# Side-chain changes in a nanobody aimed at an S4 domain protein

The target is an RNA-binding S4 domain-containing protein from Alteromonadales, and the sequence used here may be only one domain of it. The S4 domain is a small fold that many proteins use to hold RNA. The binder is a nanobody, a single antibody domain that reads its target mainly through three loops, CDR1 to CDR3.

Target sequence: MTESIRLDKFLWAARFAKTRSVARDLVQSGKVTVNGQKVKPAKTVQVGDLVKCPRGYDVYEIEILALSEQRRSAQEAAKLFQETTESQTKREAQAELRKLNALYNPHPDTKPDKKQRRDLLKFKNS

Starting nanobody, the first reference: DVQLQASGGGSVQAGGSLRLSCVASQNIANIDRLGWYRQVPGSQRERVALIRNDDIEYAGSVEGRFTISRDNAKNSIYLQMNNLKPEDSAVYYCRALIGENYWGQGTQVTVSS

Predicted structure:
């Protein structure tokens, strides 16, 4: 049997939200997923789960490395998770996409290539 | 729905080797996240090795000694454990992420000095 805690408590302890109430609201907004699925704040999480969560203008994907029911220093909180390489790569691609979107004024002679179009569609659907 | 059957644990003297196996009840060729974790009583389960897409990661304490691999034809994941130390004693669990986290039942590894 695997130890687990509530998602909203984890997000607060890991410092993705300043309070439990903010963590709950964040999950209820539908922008947080666990293992690719939208969940409720009361959903429990365990070591190994993948959590996708907005932070500022970015979306981070992390793997839970350890559980804590207490909110400690930023240094200790950072030990609870590891951002995936996919998350880092996706954030870089999204930054580039934002630059491309800023460059695409109404100019019908150029279109995004196939890769850029897939990235736009993935961004819109996430 | 997805079942993982872990095997290959046992007792071995320090410096020895063991090979853990994990057989999945369904095709694993398209599973993006496969891994091995371990747990000692009173502690949280810790990640030992991860296959993610084309990349492999190891816990620092086992890097250079353990090798994770997969055989898609046999729906199997392996952990080759060399130069075992008493600190490696634990129950080892295989893991597959297929919409949800699925865990094997665990296999005990005991390393005596």
């Amino acid at each position: 049997m695997t130890e687990s805690i509530r998602l909203d408590k984890f997000l607060w302890a890991a410092r993705f939200a300043k309070t439990r109430s903010v963590a709950r609201d964040l999950v209820q907004s539908g922008k947080v997923t666990v293992n690719g699925q939208k969940v409720k704040p009361a959903k429990t999480v365990q070591v190994g789960d993948l959590v996708k969560c907005p932070r500022g203008y970015d979306v981070y994907e992390i793997e839970i490395l350890a559980l804590s029911e207490q909110r400690r220093s930023a240094q200790e909180a950072a030990k609870l998770f590891q951002e995936t390489t996919e998350s880092q790569t996706k954030r870089e691609a999204q930054a580039e996409l934002r630059k491309l979107n800023a460059l695409y004024n109404p100019h019908p002679d150029t279109k995004p290539d196939k890769k850029q179009r897939r990235d736009l569609l993935k961004f819109k659907n996430s | 729905d997805v079942q993982l059957q872990a095997s290959g644990g046992g007792s071995v003297q320090a410096g020895g080797s063991l090979r853990l196996s994990c057989v999945a009840s369904q095709n694993i060729a398209n599973i993006d996240r496969l891994g091995w974790y371990r747990q000692v009583p009173g502690s949280q389960r810790e990640r030992v090795a991860l296959i993610r897409n084309d990349d492999i990661e190891y816990a620092g304490s086992v890097e250079g000694r353990f090798t994770i691999s997969r055989d898609n034809a046999k729906n199997s994941i392996y952990l080759q454990m060399n130069n075992l130390k008493p600190e490696d004693s634990a129950v080892y669990y295989c893991r597959a992420l297929i919409g949800e986290n699925y865990w094997g039942q665990g296999t005990q590894v005991t390393v005596s000095s």

Residues are numbered sequentially along each chain, so antibody numbering schemes do not apply. Every structure and every binding outcome described here is a computed prediction, not a laboratory result.

The site on the target combines strand residues (G48, D49, L50, E63, Q82), loop residues (T2, N35, Q46, V47, A66, L67) and the helix residues T85 and E86. Three of these, D49, E63 and E86, are acidic. In the starting model, binder R33 and R47 form salt bridges with E63, and R52 forms one with E86. Binder L97 packs against N35 and L50, while N101 hydrogen-bonds to D49 and to the backbone of G48. Each round below tests a change against the reference, the best design so far.

Round 1. Q: R52Y/N53D alters two neighbors in CDR2. In the reference, R52 hydrogen-bonds to target T85 and forms a salt bridge with target E86, and N53 hydrogen-bonds to E86. What do a tyrosine and an aspartate do here?

A: Predicted affinity falls, and the reference stays. Y52 packs against E86 and hydrogen-bonds to it, D53 finds no steady partner, and binder E57 gains a hydrogen bond to T85. One possible reason is the new negative charge near acidic E86, but the two changes came together, so neither can be singled out.

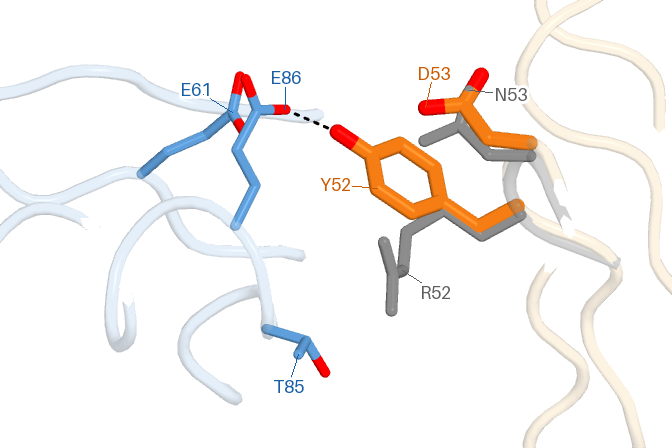
Close-up of R52Y/N53D, with the old side chains in gray, the new ones in orange, and target residues E61, T85 and E86 in blue. Only one of the repeated predictions is pictured each time, with dashes for its possible hydrogen bonds; the text counts only contacts that most of the models share.

Round 2. Q: R52V goes into the same reference, where R52 bonds to T85 and pairs with E86. How does a short, uncharged side chain fare?

A: The calculation sees essentially no difference, so the reference stays. V52 has no steady contact with the target, while binder E57 gains a hydrogen bond to T85. The arginine's contacts therefore look replaceable in the model.

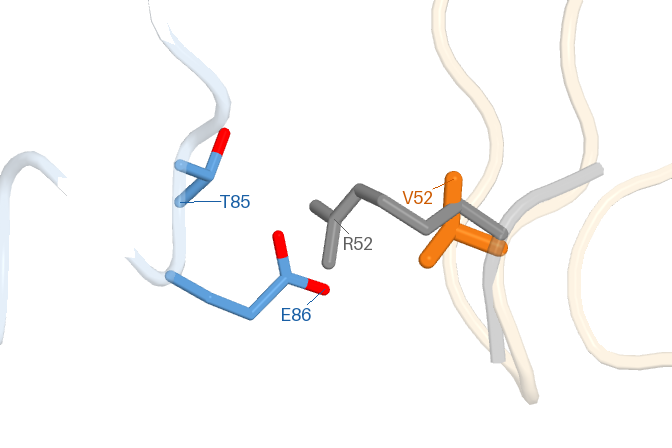
Close-up of R52V, with target residues T85 and E86.

Round 3. Q: R33S/G99A pairs a CDR1 change with a CDR3 change. R33 packs against target L50 and forms a salt bridge with target E63; G99 only grazes target N35. What follows when both are replaced?

A: The pair is strongly disfavored by the calculation, and the reference stays. The model gives no reliable placement for either new side chain, so there are no new contacts to interpret. Serine has no charge to offer E63, which may contribute, but this round cannot separate the two changes.

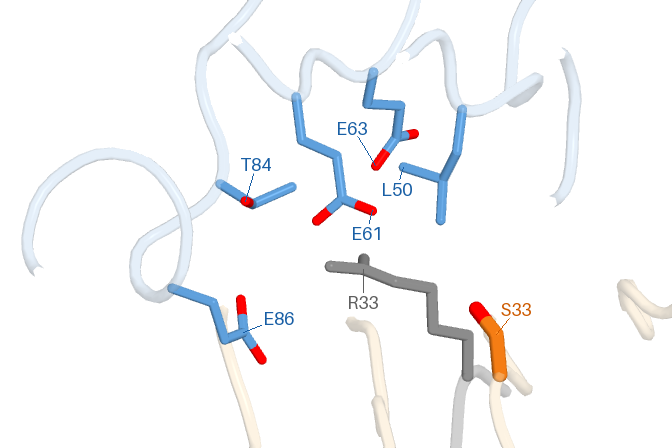
Close-up of R33S, with target residues L50, E61, E63, T84 and E86.

Round 4. Q: R52L returns to CDR2, again replacing the arginine that contacts T85 and E86. Does leucine behave like valine?

A: It does not: predicted affinity drops sharply, and the reference stays. L52 has no dependable placement in the model. Valine also removes the charge and was tolerated, so losing the charge cannot be the whole explanation, and the contacts offer no other.

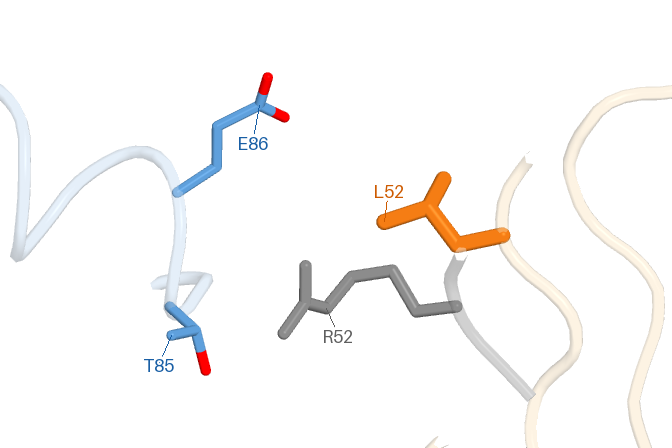
Close-up of R52L, with target residues T85 and E86.

Round 5. Q: L97N/E100R changes two CDR3 positions. L97 packs against target N35 and L50, while E100 makes only slight contact with N35. What happens with a polar residue at 97 and a positive one at 100?

A: Predicted affinity is lower, and the reference stays. N97 hydrogen-bonds to N35 and still packs against L50, R100 touches N35 as lightly as before, and binder R95 gains a salt bridge with E63. Asparagine is less oily than leucine and may suit L50 less well, though the joint test leaves the blame unassigned.

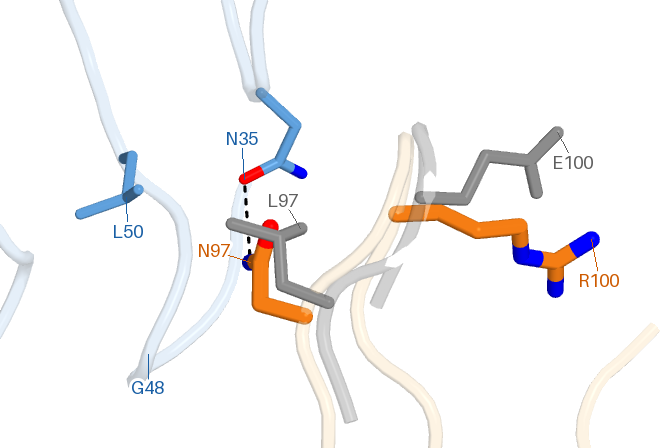
Close-up of L97N/E100R, with target residues N35, G48 and L50.

Round 6. Q: R52Y is now made alone, with N53 left in place. R52 starts from its bond to T85 and its salt bridge with E86. Does the tyrosine by itself matter?

A: Predicted affinity barely moves, and the reference stays. Y52 packs against E86, and binder R95 gains a salt bridge with E63. Since tyrosine alone is tolerated, N53D becomes the likelier source of the fall in round 1, which fits the idea that a second acid near E86 is unwelcome.

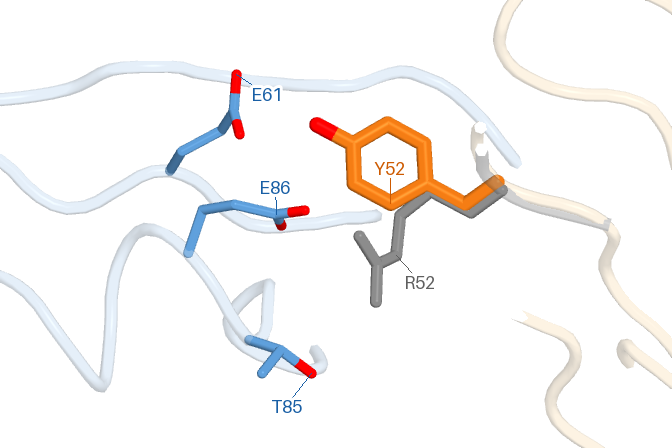
Close-up of R52Y, with target residues E61, T85 and E86.

Round 7. Q: I31V/N101Q joins a CDR1 change to a CDR3 change. I31 has no steady contact with the target; N101 hydrogen-bonds to D49 and to the backbone of G48. What does trimming one side chain and lengthening the other do?

A: The pair is predicted to improve binding, and it becomes the new reference. Q101 keeps its bond to D49, packs against G48 and D49, and now hydrogen-bonds to the backbone of V47. Binder R95 gains a salt bridge with E63, while W103 loses its bond to Q46. The longer glutamine probably reaches more of the strand, but I31V was never tested separately, and V31 touches nothing steadily.

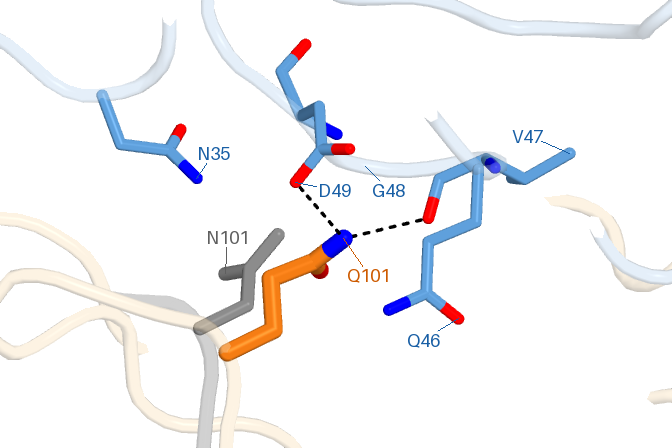
Close-up of N101Q, with target residues N35, Q46, V47, G48 and D49.

Round 8. Q: R33L/R95G removes two arginines from the new reference. R33 packs against L50 and pairs with E63; R95 also forms a salt bridge with E63. How does the design fare without both?

A: Predicted affinity falls steeply, and the reference stays. Neither L33 nor G95 is placed with confidence. Both changes remove positive charge facing acidic E63, a plausible reason for the loss, though the share of each remains unknown.

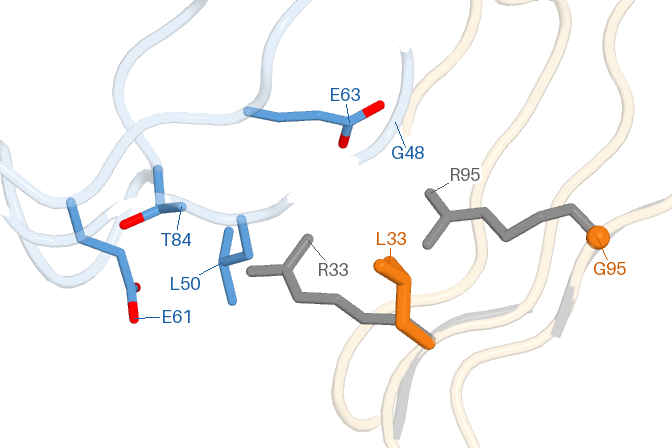
Close-up of R33L/R95G, with the variant laid onto the earlier design's pose and target residues G48, L50, E61, E63 and T84 shown.

Round 9. Q: N53K puts a positive charge in CDR2. In the current reference, N53 makes only faint contact with target E86. What does lysine do there?

A: Predicted affinity rises, and N53K joins the reference. K53 settles into no steady contact, R52 loses its bond to T85, and binder D32 now lies near E86, a pairing of like charges. The contacts alone would not suggest a gain; a likely reason is the general attraction between a positive lysine and the acidic E86 nearby.

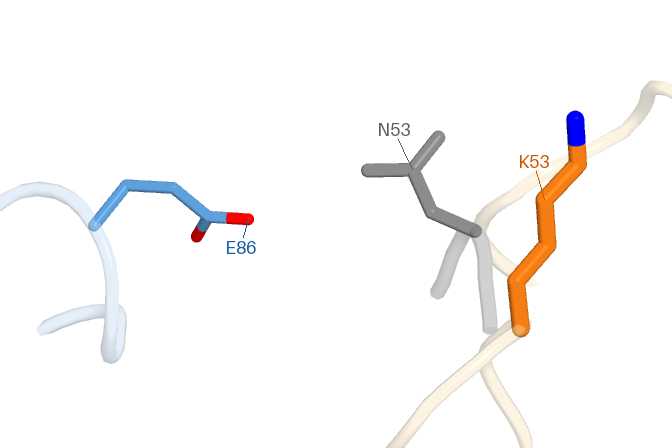
Close-up of N53K, with target residue E86.

Round 10. Q: R52S is tried beside the new K53. In this reference, R52 keeps its salt bridge with E86 but no longer bonds to T85. Can a small, neutral serine take its place?

A: The change is favored by the calculation and is carried forward in the reference. S52 has no steady partner. Elsewhere, binder R47 packs against L65 and D54 packs against T85; D54 also comes near like-charged E86, while D32 no longer does. The contacts do not fully explain the gain, but they again suggest that the arginine's salt bridge can be given up.

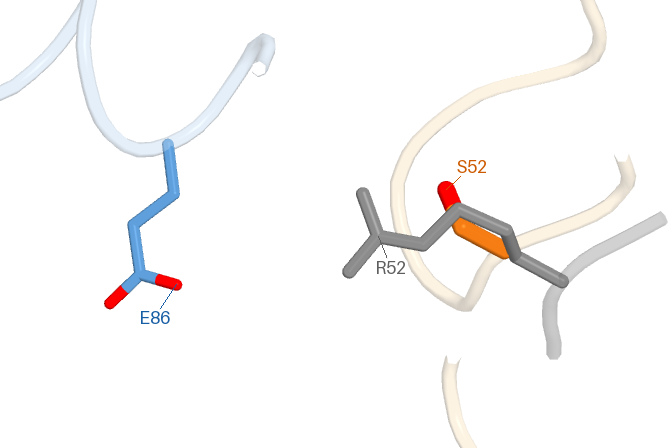
Close-up of R52S, with target residue E86.

Round 11. Q: E100K reverses the charge at a CDR3 position that only skims target N35. Does the reversal register?

A: Hardly: predicted affinity stays about level, and so does the reference. K100 touches N35 just as lightly. A side chain with so little contact probably has little influence, whatever its charge.

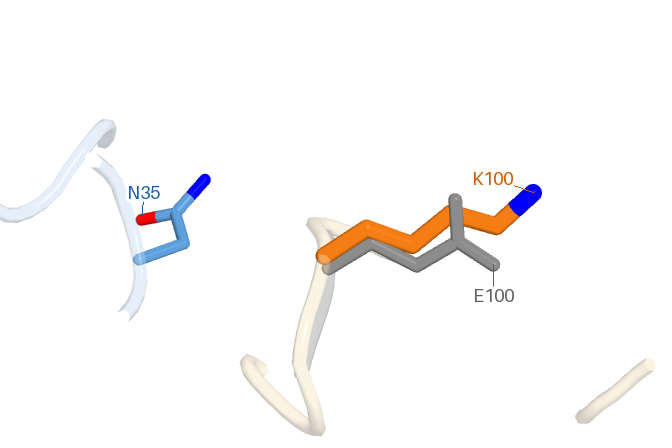
Close-up of E100K, with target residue N35.

Round 12. Q: Q101R replaces the glutamine that hydrogen-bonds to D49 and to the backbone of V47 while packing against G48. With acidic D49 so close, what does an arginine bring?

A: The calculation disfavors it strongly, and the reference stays. R101 does form a salt bridge with D49, and it packs against D49 and Q46 and hydrogen-bonds to Q46. Binder E100 also pairs with target K43, and R95 packs against G48. However, the bond to the V47 backbone and the salt bridge between R95 and E63 both disappear. Those losses probably outweigh the added charge pairs.

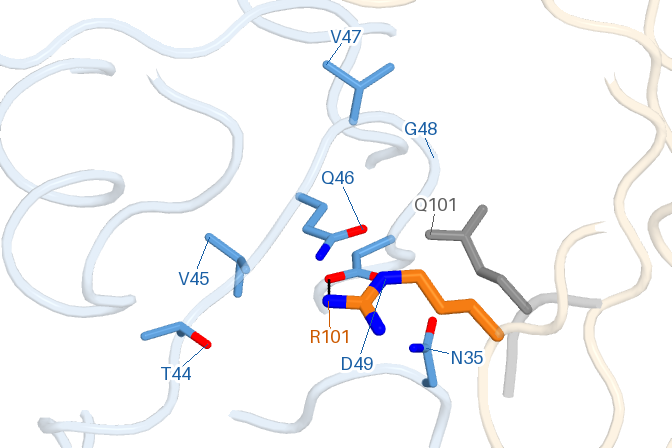
Close-up of Q101R, with target residues N35, T44, V45, Q46, V47, G48 and D49.

Round 13. Q: A29S makes a small polar swap in CDR1, at a residue with no steady contact with the target. What should it do?

A: Predicted affinity is much the same, and the reference is kept. S29 also lacks a steady contact, so a minor change away from the interface probably has little to act on.

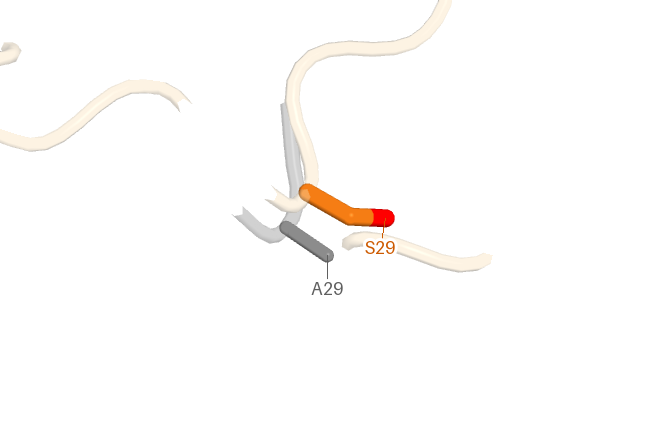
Close-up of A29S, with no target residue close enough to be drawn.

Round 14. Q: G99Q gives a CDR3 glycine a long polar side chain. G99 only brushes target N35. Does the extra reach help or hurt?

A: It is predicted to impair binding severely, and the reference stays. Q99 makes slight contact with N35 and Q37, binder Q101 packs against D49, and D54 stops packing against T85. These modest shifts do not account for so large a fall.

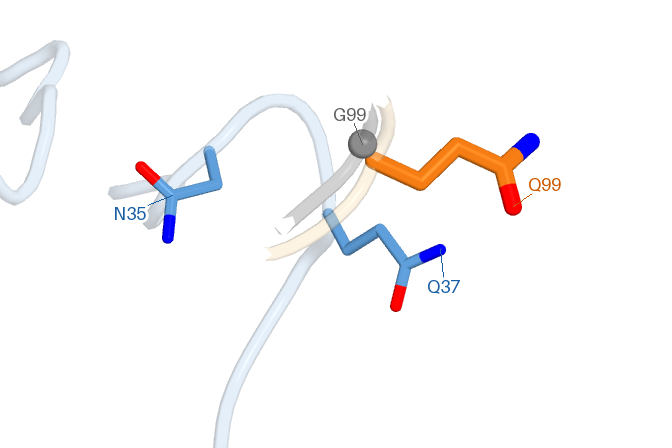
Close-up of G99Q, with target residues N35 and Q37.

Round 15. Q: G99A makes the smallest possible addition at the same glycine, which lies lightly against N35. Is one methyl group easier to accept?

A: No, predicted affinity again decreases by a large margin, and the reference stays. A99 touches N35 only lightly, while D54 loses its packing against T85 and Q101 its bond to the V47 backbone. Why so small a change costs so much is not clear from the contacts. It does show that G99A alone could account for a large loss like that in round 3, leaving the effect of R33S uncertain.

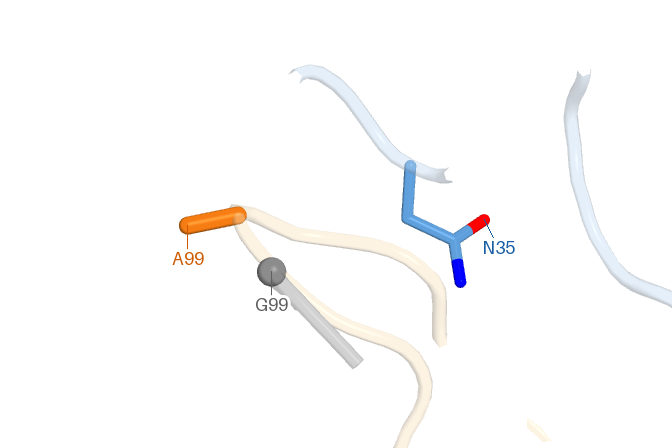
Close-up of G99A, with target residue N35.

Round 16. Q: Q101N restores the starting residue at position 101. The glutamine bonds to D49 and the V47 backbone and packs against G48. What does the shorter relative do in the present reference?

A: Predicted affinity is lower, and the reference stays. N101 keeps the bond to D49 but hydrogen-bonds to the backbone of G48 instead of V47, and binder Q44 packs against M1. The shorter side chain probably cannot serve V47 as well. This supports a real share for N101Q in the gain of round 7.

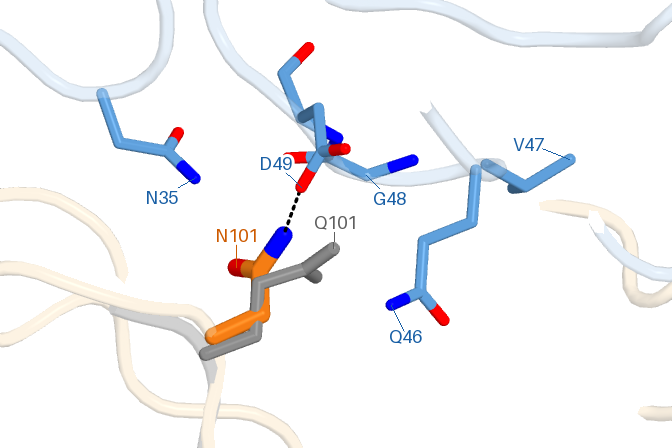
Close-up of Q101N, with target residues N35, Q46, V47, G48 and D49.

Round 17. Q: G99I places a bulky, oily side chain where glycine just meets N35. How is it received?

A: Predicted affinity plunges, and the reference stays. The model cannot place I99 reliably, so its contacts reveal no cause.

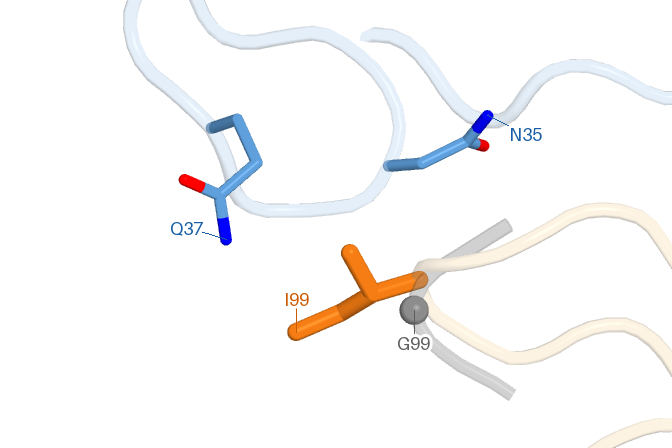
Close-up of G99I, with the variant laid onto the earlier design's pose and target residues N35 and Q37 shown.

Round 18. Q: G99D brings an acid to this glycine, still beside N35. Does a negative charge change the picture?

A: This time the calculation finds no meaningful difference, and the reference stays. D99 touches N35 as slightly as glycine did. Aspartate is larger than alanine, so size alone cannot explain the pattern at position 99, and the contacts do not resolve it.

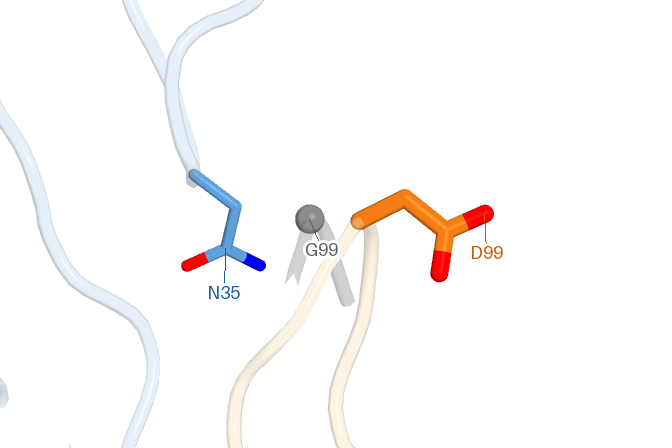
Close-up of G99D, with target residue N35.

Round 19. Q: Q101L swaps the glutamine for an oily side chain of similar size. The glutamine's bonds to D49 and the V47 backbone are at stake, along with its packing against G48. Can packing alone suffice?

A: It is disfavored by the calculation, and the reference stays. L101 packs against Q46, G48 and D49, and W103 regains a bond to Q46, but D55 loses its bond to T85. Leucine's side chain cannot hydrogen-bond, which probably explains the loss.

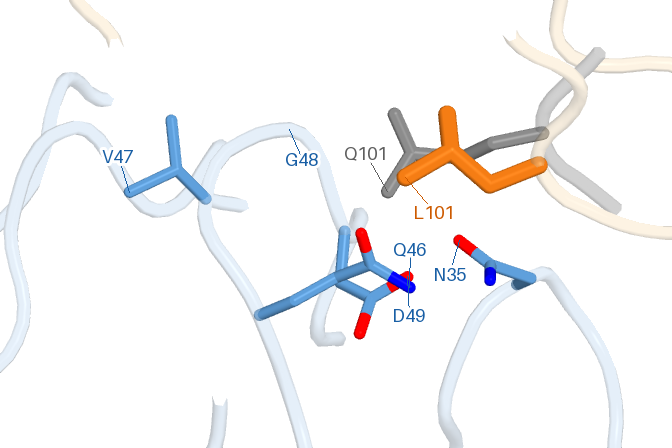
Close-up of Q101L, with target residues N35, Q46, V47, G48 and D49.

The best design overall is therefore the reference set in round 10, carrying I31V/R52S/N53K/N101Q. Its predicted affinity is much higher than that of the starting nanobody.

Final sequence: DVQLQASGGGSVQAGGSLRLSCVASQNIANVDRLGWYRQVPGSQRERVALISKDDIEYAGSVEGRFTISRDNAKNSIYLQMNNLKPEDSAVYYCRALIGEQYWGQGTQVTVSS

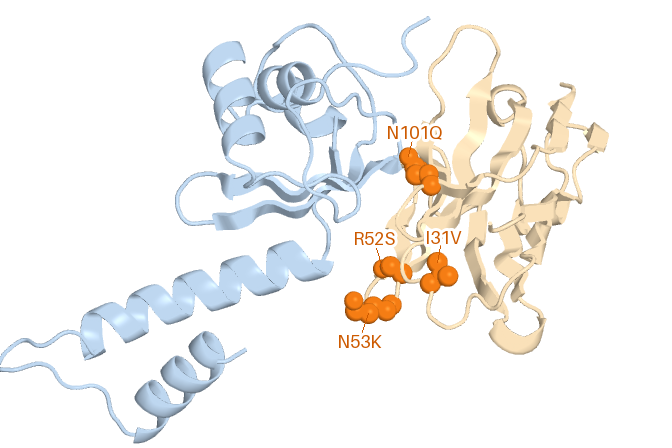
The whole final complex, with the target in pale blue, the binder in pale orange, and the side chains that differ from the start as orange spheres.

What does this target want from a binder? The predictions favor positive charge facing E63: in the final model, R33, R47 and R95 all form salt bridges with it. R33 and R95 were changed only in pairs, so their separate worth is unproven, and R47 was never varied. L97 offers an oily surface to N35 and L50, and its polar replacement fared worse, but only alongside another change.

Position 101 gives the clearest lesson. Glutamine, bonding to D49 and the V47 backbone, is predicted to do better than asparagine, leucine or arginine. Adding charge to meet D49 is no substitute for that combination.

Near E86, the predictions favor lysine at 53 and advise against aspartate there, though aspartate was tested only with R52Y. Position 52 needs no arginine: serine did best, in the design that already had K53, while valine and tyrosine were neutral in the starting design. Leucine is best avoided.

Position 99 should stay glycine, with aspartate the one tolerated alternative; alanine, glutamine and isoleucine all carry a large predicted cost, for reasons the contacts leave open. Positions 29 and 100 look permissive to the single changes tried, and the value of I31V remains untested on its own.